# Shaping a nanobody to a Cro/C1-type helix-turn-helix protein

A hydrophobic patch bordered by charges sets a binder two tasks: to shield the nonpolar surface from water, and to accommodate the charged groups around it. A nanobody faced such a site on a Cro/C1-type helix-turn-helix DNA-binding protein from Paenibacillus. All structures and outcomes described here were computed, and remain plausible predictions untested by experiment.

Target sequence: MFVKERSRFGIFIDCHGIKQEKIREISKVSRETISRVCKNRDYMPAGKTMKALVAATRMLTGKQVKSDDFWM

Starting nanobody: DVQLVESGGGLVQPGGSLRLSCAASGFTISTYNTGWFRQAPGKEREFIGAIFPRFDMTYYAISERGRFTISRDNSKNTLYLQMNSLRPEDTAVYYCAAAGPSRGYYIDPKYFDYWGQGTLVTVSS

In silico complex, binder last:
Amino acid sequence: MFVKERSRFGIFIDCHGIKQEKIREISKVSRETISRVCKNRDYMPAGKTMKALVAATRMLTGKQVKSDDFWM
Amino acid sequence: DVQLVESGGGLVQPGGSLRLSCAASGFTISTYNTGWFRQAPGKEREFIGAIFPRFDMTYYAISERGRFTISRDNSKNTLYLQMNSLRPEDTAVYYCAAAGPSRGYYIDPKYFDYWGQGTLVTVSS
Repeated sequence: MFVKERSRFGIFIDCHGIKQEKIREISKVSRETISRVCKNRDYMPAGKTMKALVAATRMLTGKQVKSDDFWM
Repeated sequence: DVQLVESGGGLVQPGGSLRLSCAASGFTISTYNTGWFRQAPGKEREFIGAIFPRFDMTYYAISERGRFTISRDNSKNTLYLQMNSLRPEDTAVYYCAAAGPSRGYYIDPKYFDYWGQGTLVTVSS
């Protein structure tokens, strides 16, 4: 089962009470891309997008998040 | 050897509560991803919730939020599933599952390396 499964990125922001709009605001990644990243476990964003999302999660949580935590 | 043994399943009336236990051996439960899945007849194994030590996260399937609580007792090396407000559609075999810390945090069953034998929960009046 591959459709509708929450991604690791989605799990992370849910567990930390972070809304997608806050991620958009900081990362400058489009709402559509953020929604896809969260809802589709198999979606692999471009490396530039990965870096922006990682940076946003680090800023919002203070945790040492790496891209491998979300995308292997 | 890693082993997981579920217990606490049984027959319960709708609206009732049940607590499942999963005794772990061969690893320290606090360092592994551990969680609960269930499988109703004719359906695929369904994620309920898991504890991920990386970033100290506990995550629940959206459909189960508010009714089910996952916890653990590290001194007993045991994972628990507290189920409240049970409904007939909760009838299933419930499985405890674990993955080593290098696995990352996924909710797909294929990323869990170790499984218990399951305990049957039947919700019927």

Residues were numbered sequentially along each chain, without an antibody scheme. In the nanobody's CDR2, R54 paired with target D69, while F55, M57 and Y59 covered a surface including target I11, F12, C15 and V65. In CDR3, Y105 lay against target R8, I11, F12 and F70, Y106 hydrogen-bonded to target R8, and D108 paired with target R41.

## Round 1: R54H+Y59R

The effect of R54H+Y59R was to reduce predicted binding sharply from the start. R54 had formed a salt bridge with target D69 and a hydrogen bond to the backbone of target Q64. Shorter, mostly neutral histidine probably replaced it poorly, and position 59 also lost its aromatic ring. The variant could not be placed reliably, leaving the cause uncertain.

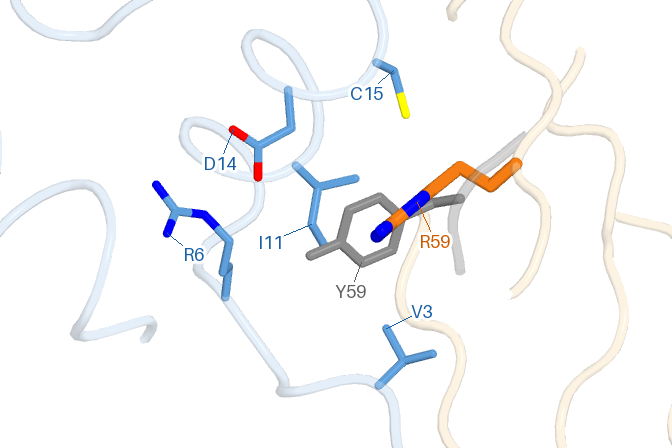
Y59R near target I11, D14 and C15, with the old side chain gray, the new one orange and target residues blue. These views use one predicted model apiece and draw its polar contacts as dashes; only those that persist from model to model count as bonds in the text.

## Round 2: R103M+Y106W

R103M+Y106W appeared inconsequential for predicted binding. Neither side chain at 103 made lasting contact. W106 gave up tyrosine's hydrogen bond to target R8 but lay against both R8 and R41, perhaps an even exchange.

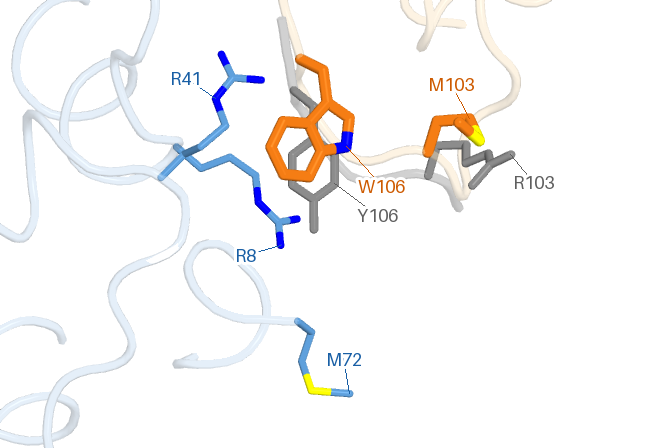
Y106W and R103M with target R8, R41 and M72.

## Round 3: T58K+D108E

T58K+D108E left predicted affinity flat. Either residue at 58 only grazed target C15, and the longer acid at 108 preserved the salt bridge to target R41. The starting design was retained.

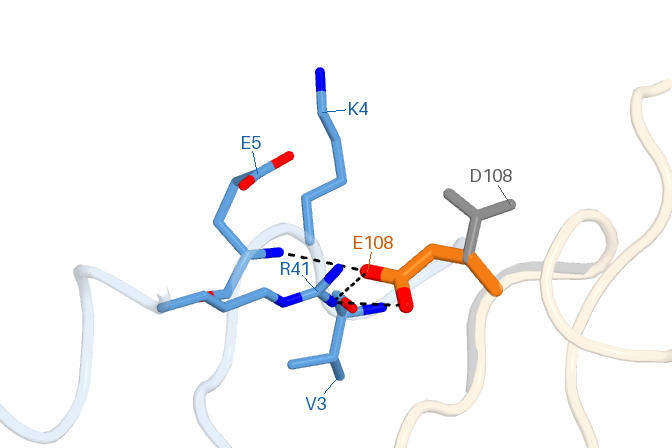
D108E near target E5 and R41, with the old binder superimposed on the new pose.

## Round 4: Y59F+Y105W+Y111A

With Y59F+Y105W+Y111A in place, the model engaged the target better, and all three changes were carried forward. W105 kept tyrosine's partners and also reached target D69, suggesting that the larger ring covered the patch more fully. F59 lost contact with target R6, and A111 lost a glancing touch on target R41. No single change could be credited.

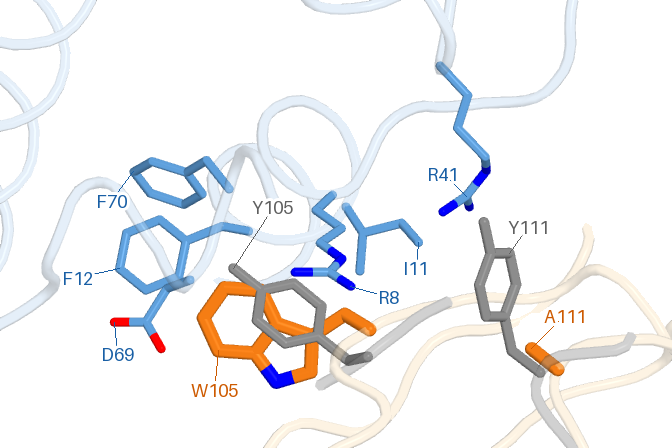
Y105W and Y111A with target R8, F12, R41, D69 and F70.

## Round 5: R54M+W105G

What R54M+W105G did to predicted binding was to reduce it greatly from the best design so far. No dependable pose emerged. Methionine could not form a salt bridge with target D69, and glycine had no side chain to cover target F12 and F70, so either loss might have been responsible.

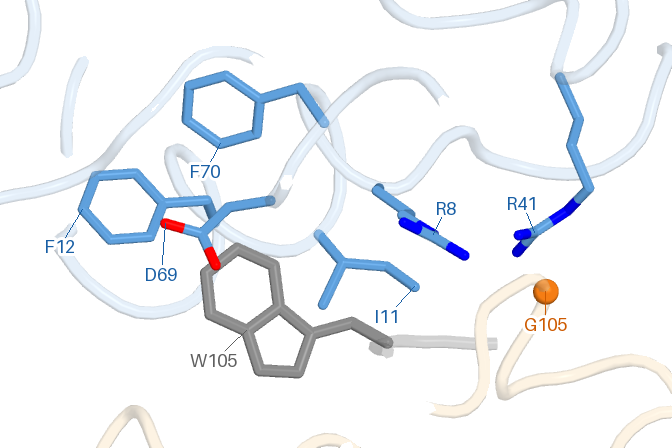
W105G near target I11, F12 and F70, with the variant superimposed on the earlier pose.

## Round 6: F59T+G104D

F59T+G104D appeared neutral for predicted binding and was not kept. The pose shifted, and the smaller T59 retained target C15 but lost I11 and D14. Meanwhile D104 formed salt bridges with target R8 and R41, which may have offset the lost packing.

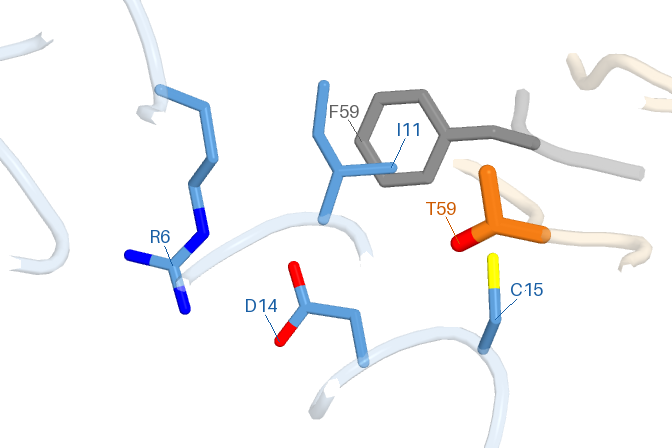
F59T beside target I11, D14 and C15.

## Round 7: F59Y+Y106M

F59Y+Y106M moved predicted affinity up and became the best design so far. The restored hydroxyl of Y59 hydrogen-bonded to target D14, and binder M57 gained contact with target I11. M106 only brushed target R8 and I11, so an aromatic ring there seemed dispensable.

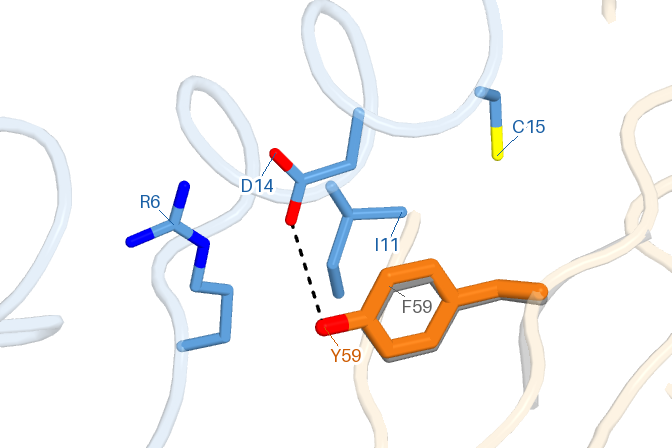
F59Y beside target I11, D14 and C15.

## Round 8: F55Y+R103L

With F55Y+R103L in place, modelled engagement was far worse, and the binder's position was uncertain. F55 had nestled against target F12, K63 and V65, where an added hydroxyl might have been costly to bury. R103 had made a backbone hydrogen bond to target R8, so its replacement could also have mattered.

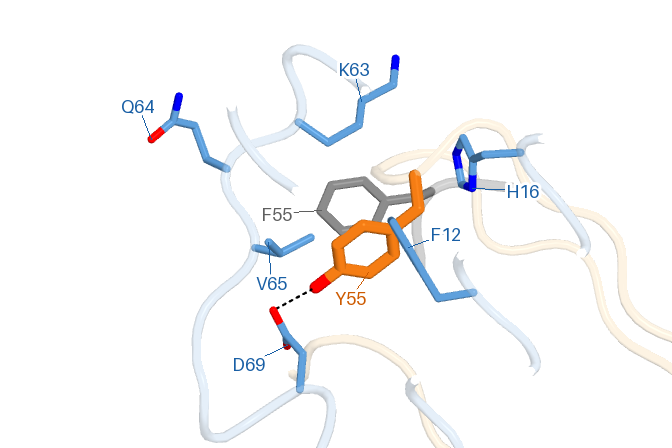
F55Y among target F12, K63 and V65.

## Round 9: Y59W+I107Y

The effect of Y59W+I107Y was a large reduction in predicted binding. W59 kept target I11 and C15 but lost the hydrogen bond to D14, while Y107 settled against target R41. Since phenylalanine and threonine at 59 had managed without that bond, excess bulk at either position seemed a likelier cause.

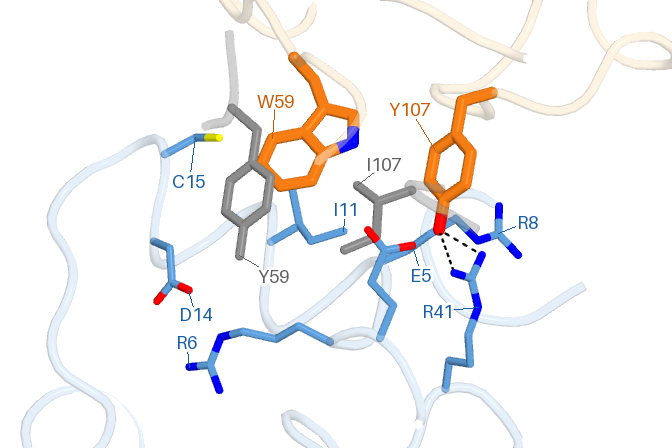
Y59W and I107Y with target I11, D14, C15 and R41.

## Round 10: W105Y+D108E+A111Y

W105Y+D108E+A111Y appeared highly detrimental to predicted binding. E108 preserved aspartate's contacts, and Y111 found no stable partner. The smaller ring at 105 no longer reached target D69 or F70, making it the probable cause.

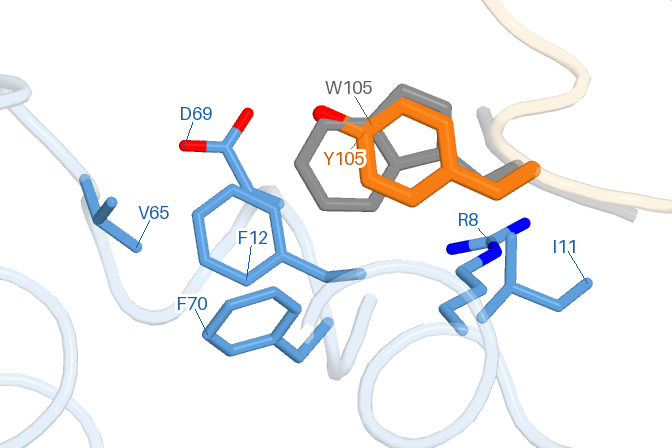
W105Y among target R8, I11, F12, D69 and F70.

## Round 11: T58K+G104P

After T58K+G104P, predicted affinity stayed level, and neither change was kept. K58 remained peripheral. P104 rested on target R8, and binder W105 gained a hydrogen bond to that residue's backbone, but binder R103 lost its own bond to R8. Gains and losses may have cancelled.

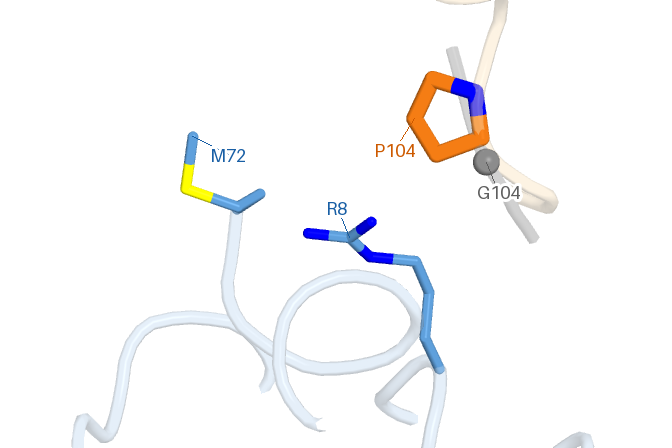
G104P near target R8 and M72.

## Round 12: R54G+T58K+W105Y

With R54G+T58K+W105Y in place, the target was predicted to be engaged far less well, and no trustworthy pose was found. T58K had been tolerated twice, so suspicion fell on removing the partner of target D69 while shrinking the ring at 105.

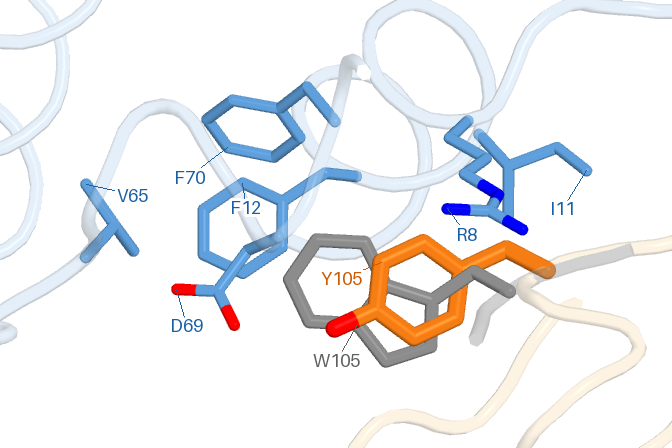
W105Y with target F12, D69 and F70.

## Round 13: W105E+D108N

What W105E+D108N did to predicted binding was to reduce it. E105 kept only target I11, as might be expected of an acid on a largely nonpolar patch, and neutral N108 lost the salt bridge to target R41. New contacts from binder F52, R54 and F55 may have cushioned the loss.

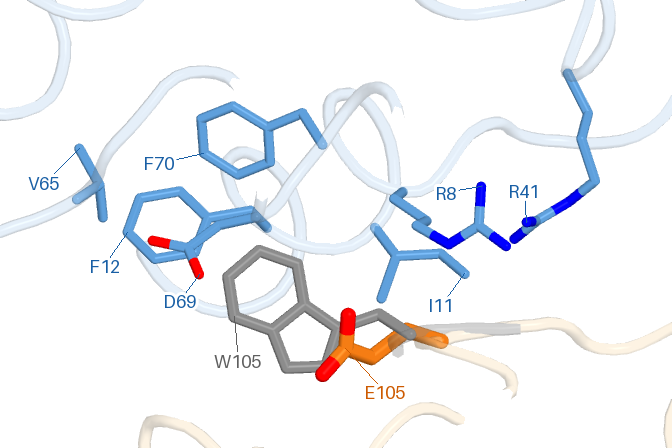
W105E among target R8, I11, F12 and F70.

## Round 14: M106E+A111Y

M106E+A111Y appeared beneficial to predicted binding, and both changes were carried forward. Where methionine had made little contact, E106 formed salt bridges with target R8 and R41. Y111 lay against target R41 and hydrogen-bonded to it, while binder D108 gave up its bridge there. The two changes plausibly cooperated in holding the arginine pair.

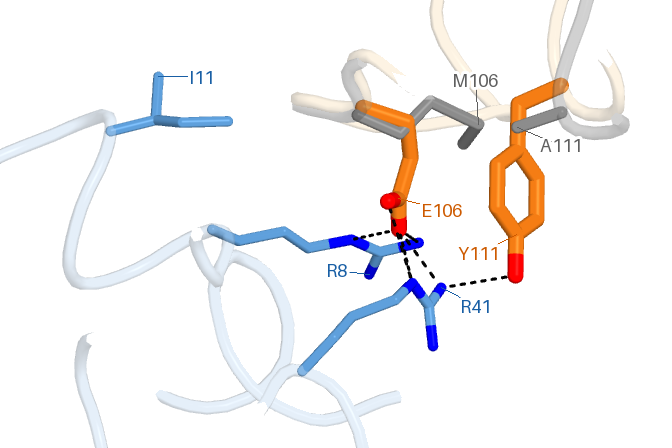
M106E and A111Y with target R8, I11 and R41.

## Round 15: M57T+G104W+I107V

M57T+G104W+I107V sent predicted affinity steeply down. Long, flexible M57 had spanned target I11, F12, C15 and H16, whereas threonine reached only C15. That loss was a plausible cause, although bulky W104 now met target D69, and position 107 traded target K4 for I11.

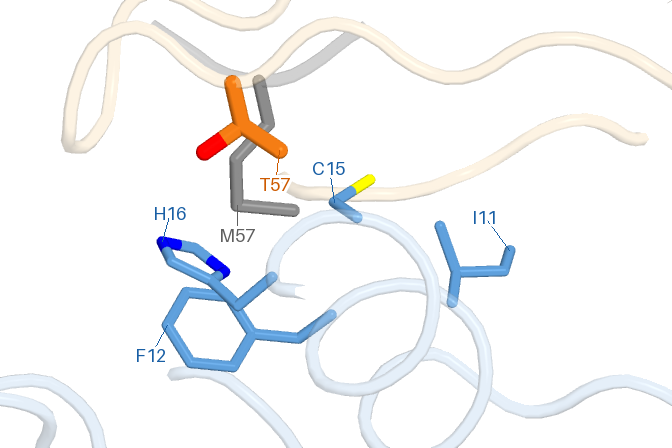
M57T beside target I11, F12, C15 and H16.

## Round 16: A99M+W105Y+E106Y

With A99M+W105Y+E106Y in place, modelled engagement was far worse than for the best design so far. Position 99 made no lasting contact either way. Y105 lost target F12, D69 and F70, and Y106 forfeited both salt bridges, so packing and charge pairing probably suffered together.

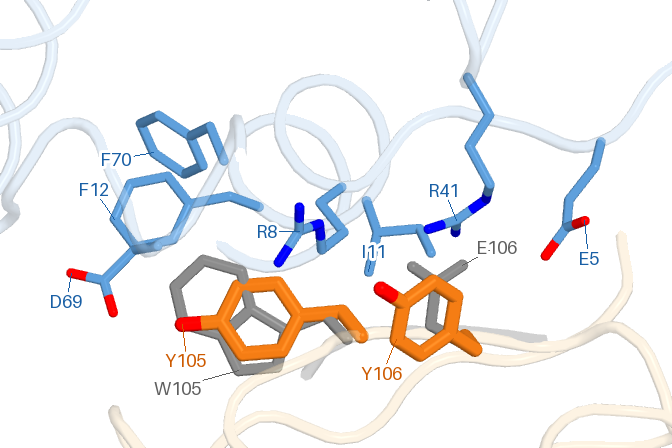
W105Y and E106Y with target R8, F12, R41 and F70.

## What the target wants from a binder

The best design overall came from round 14. Its predicted binding was far better than that of the start, although it differed only by Y105W+Y106E, positions 59 and 111 having returned to tyrosine.

Final nanobody: DVQLVESGGGLVQPGGSLRLSCAASGFTISTYNTGWFRQAPGKEREFIGAIFPRFDMTYYAISERGRFTISRDNSKNTLYLQMNSLRPEDTAVYYCAAAGPSRGWEIDPKYFDYWGQGTLVTVSS

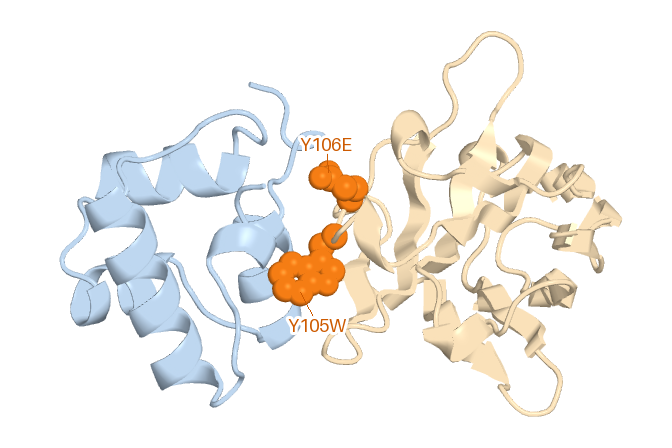
The whole final complex, with the target pale blue, the binder pale orange and side chains differing from the start as orange spheres.

The predictions favored a hydrophobic center: tryptophan at binder position 105 over target F12 and F70, phenylalanine at 55 against target F12 and V65, and methionine at 57 with tyrosine at 59 along the target helix bearing I11 and C15. Around it they favored complementary polar groups, with arginine at 54 facing target D69, glutamate at 106 pairing with target R8 and R41, and tyrosine at 111 supporting target R41.

The model tolerated lysine at 58 and either acid at 108. It disfavored variants that removed the charge at 54, shrank 57 or 105, added a hydroxyl at 55, or put tryptophan or arginine at 59. Large aromatics at 104 and 107 were also suspect. Because changes always came in groups, each of these preferences remained an inference.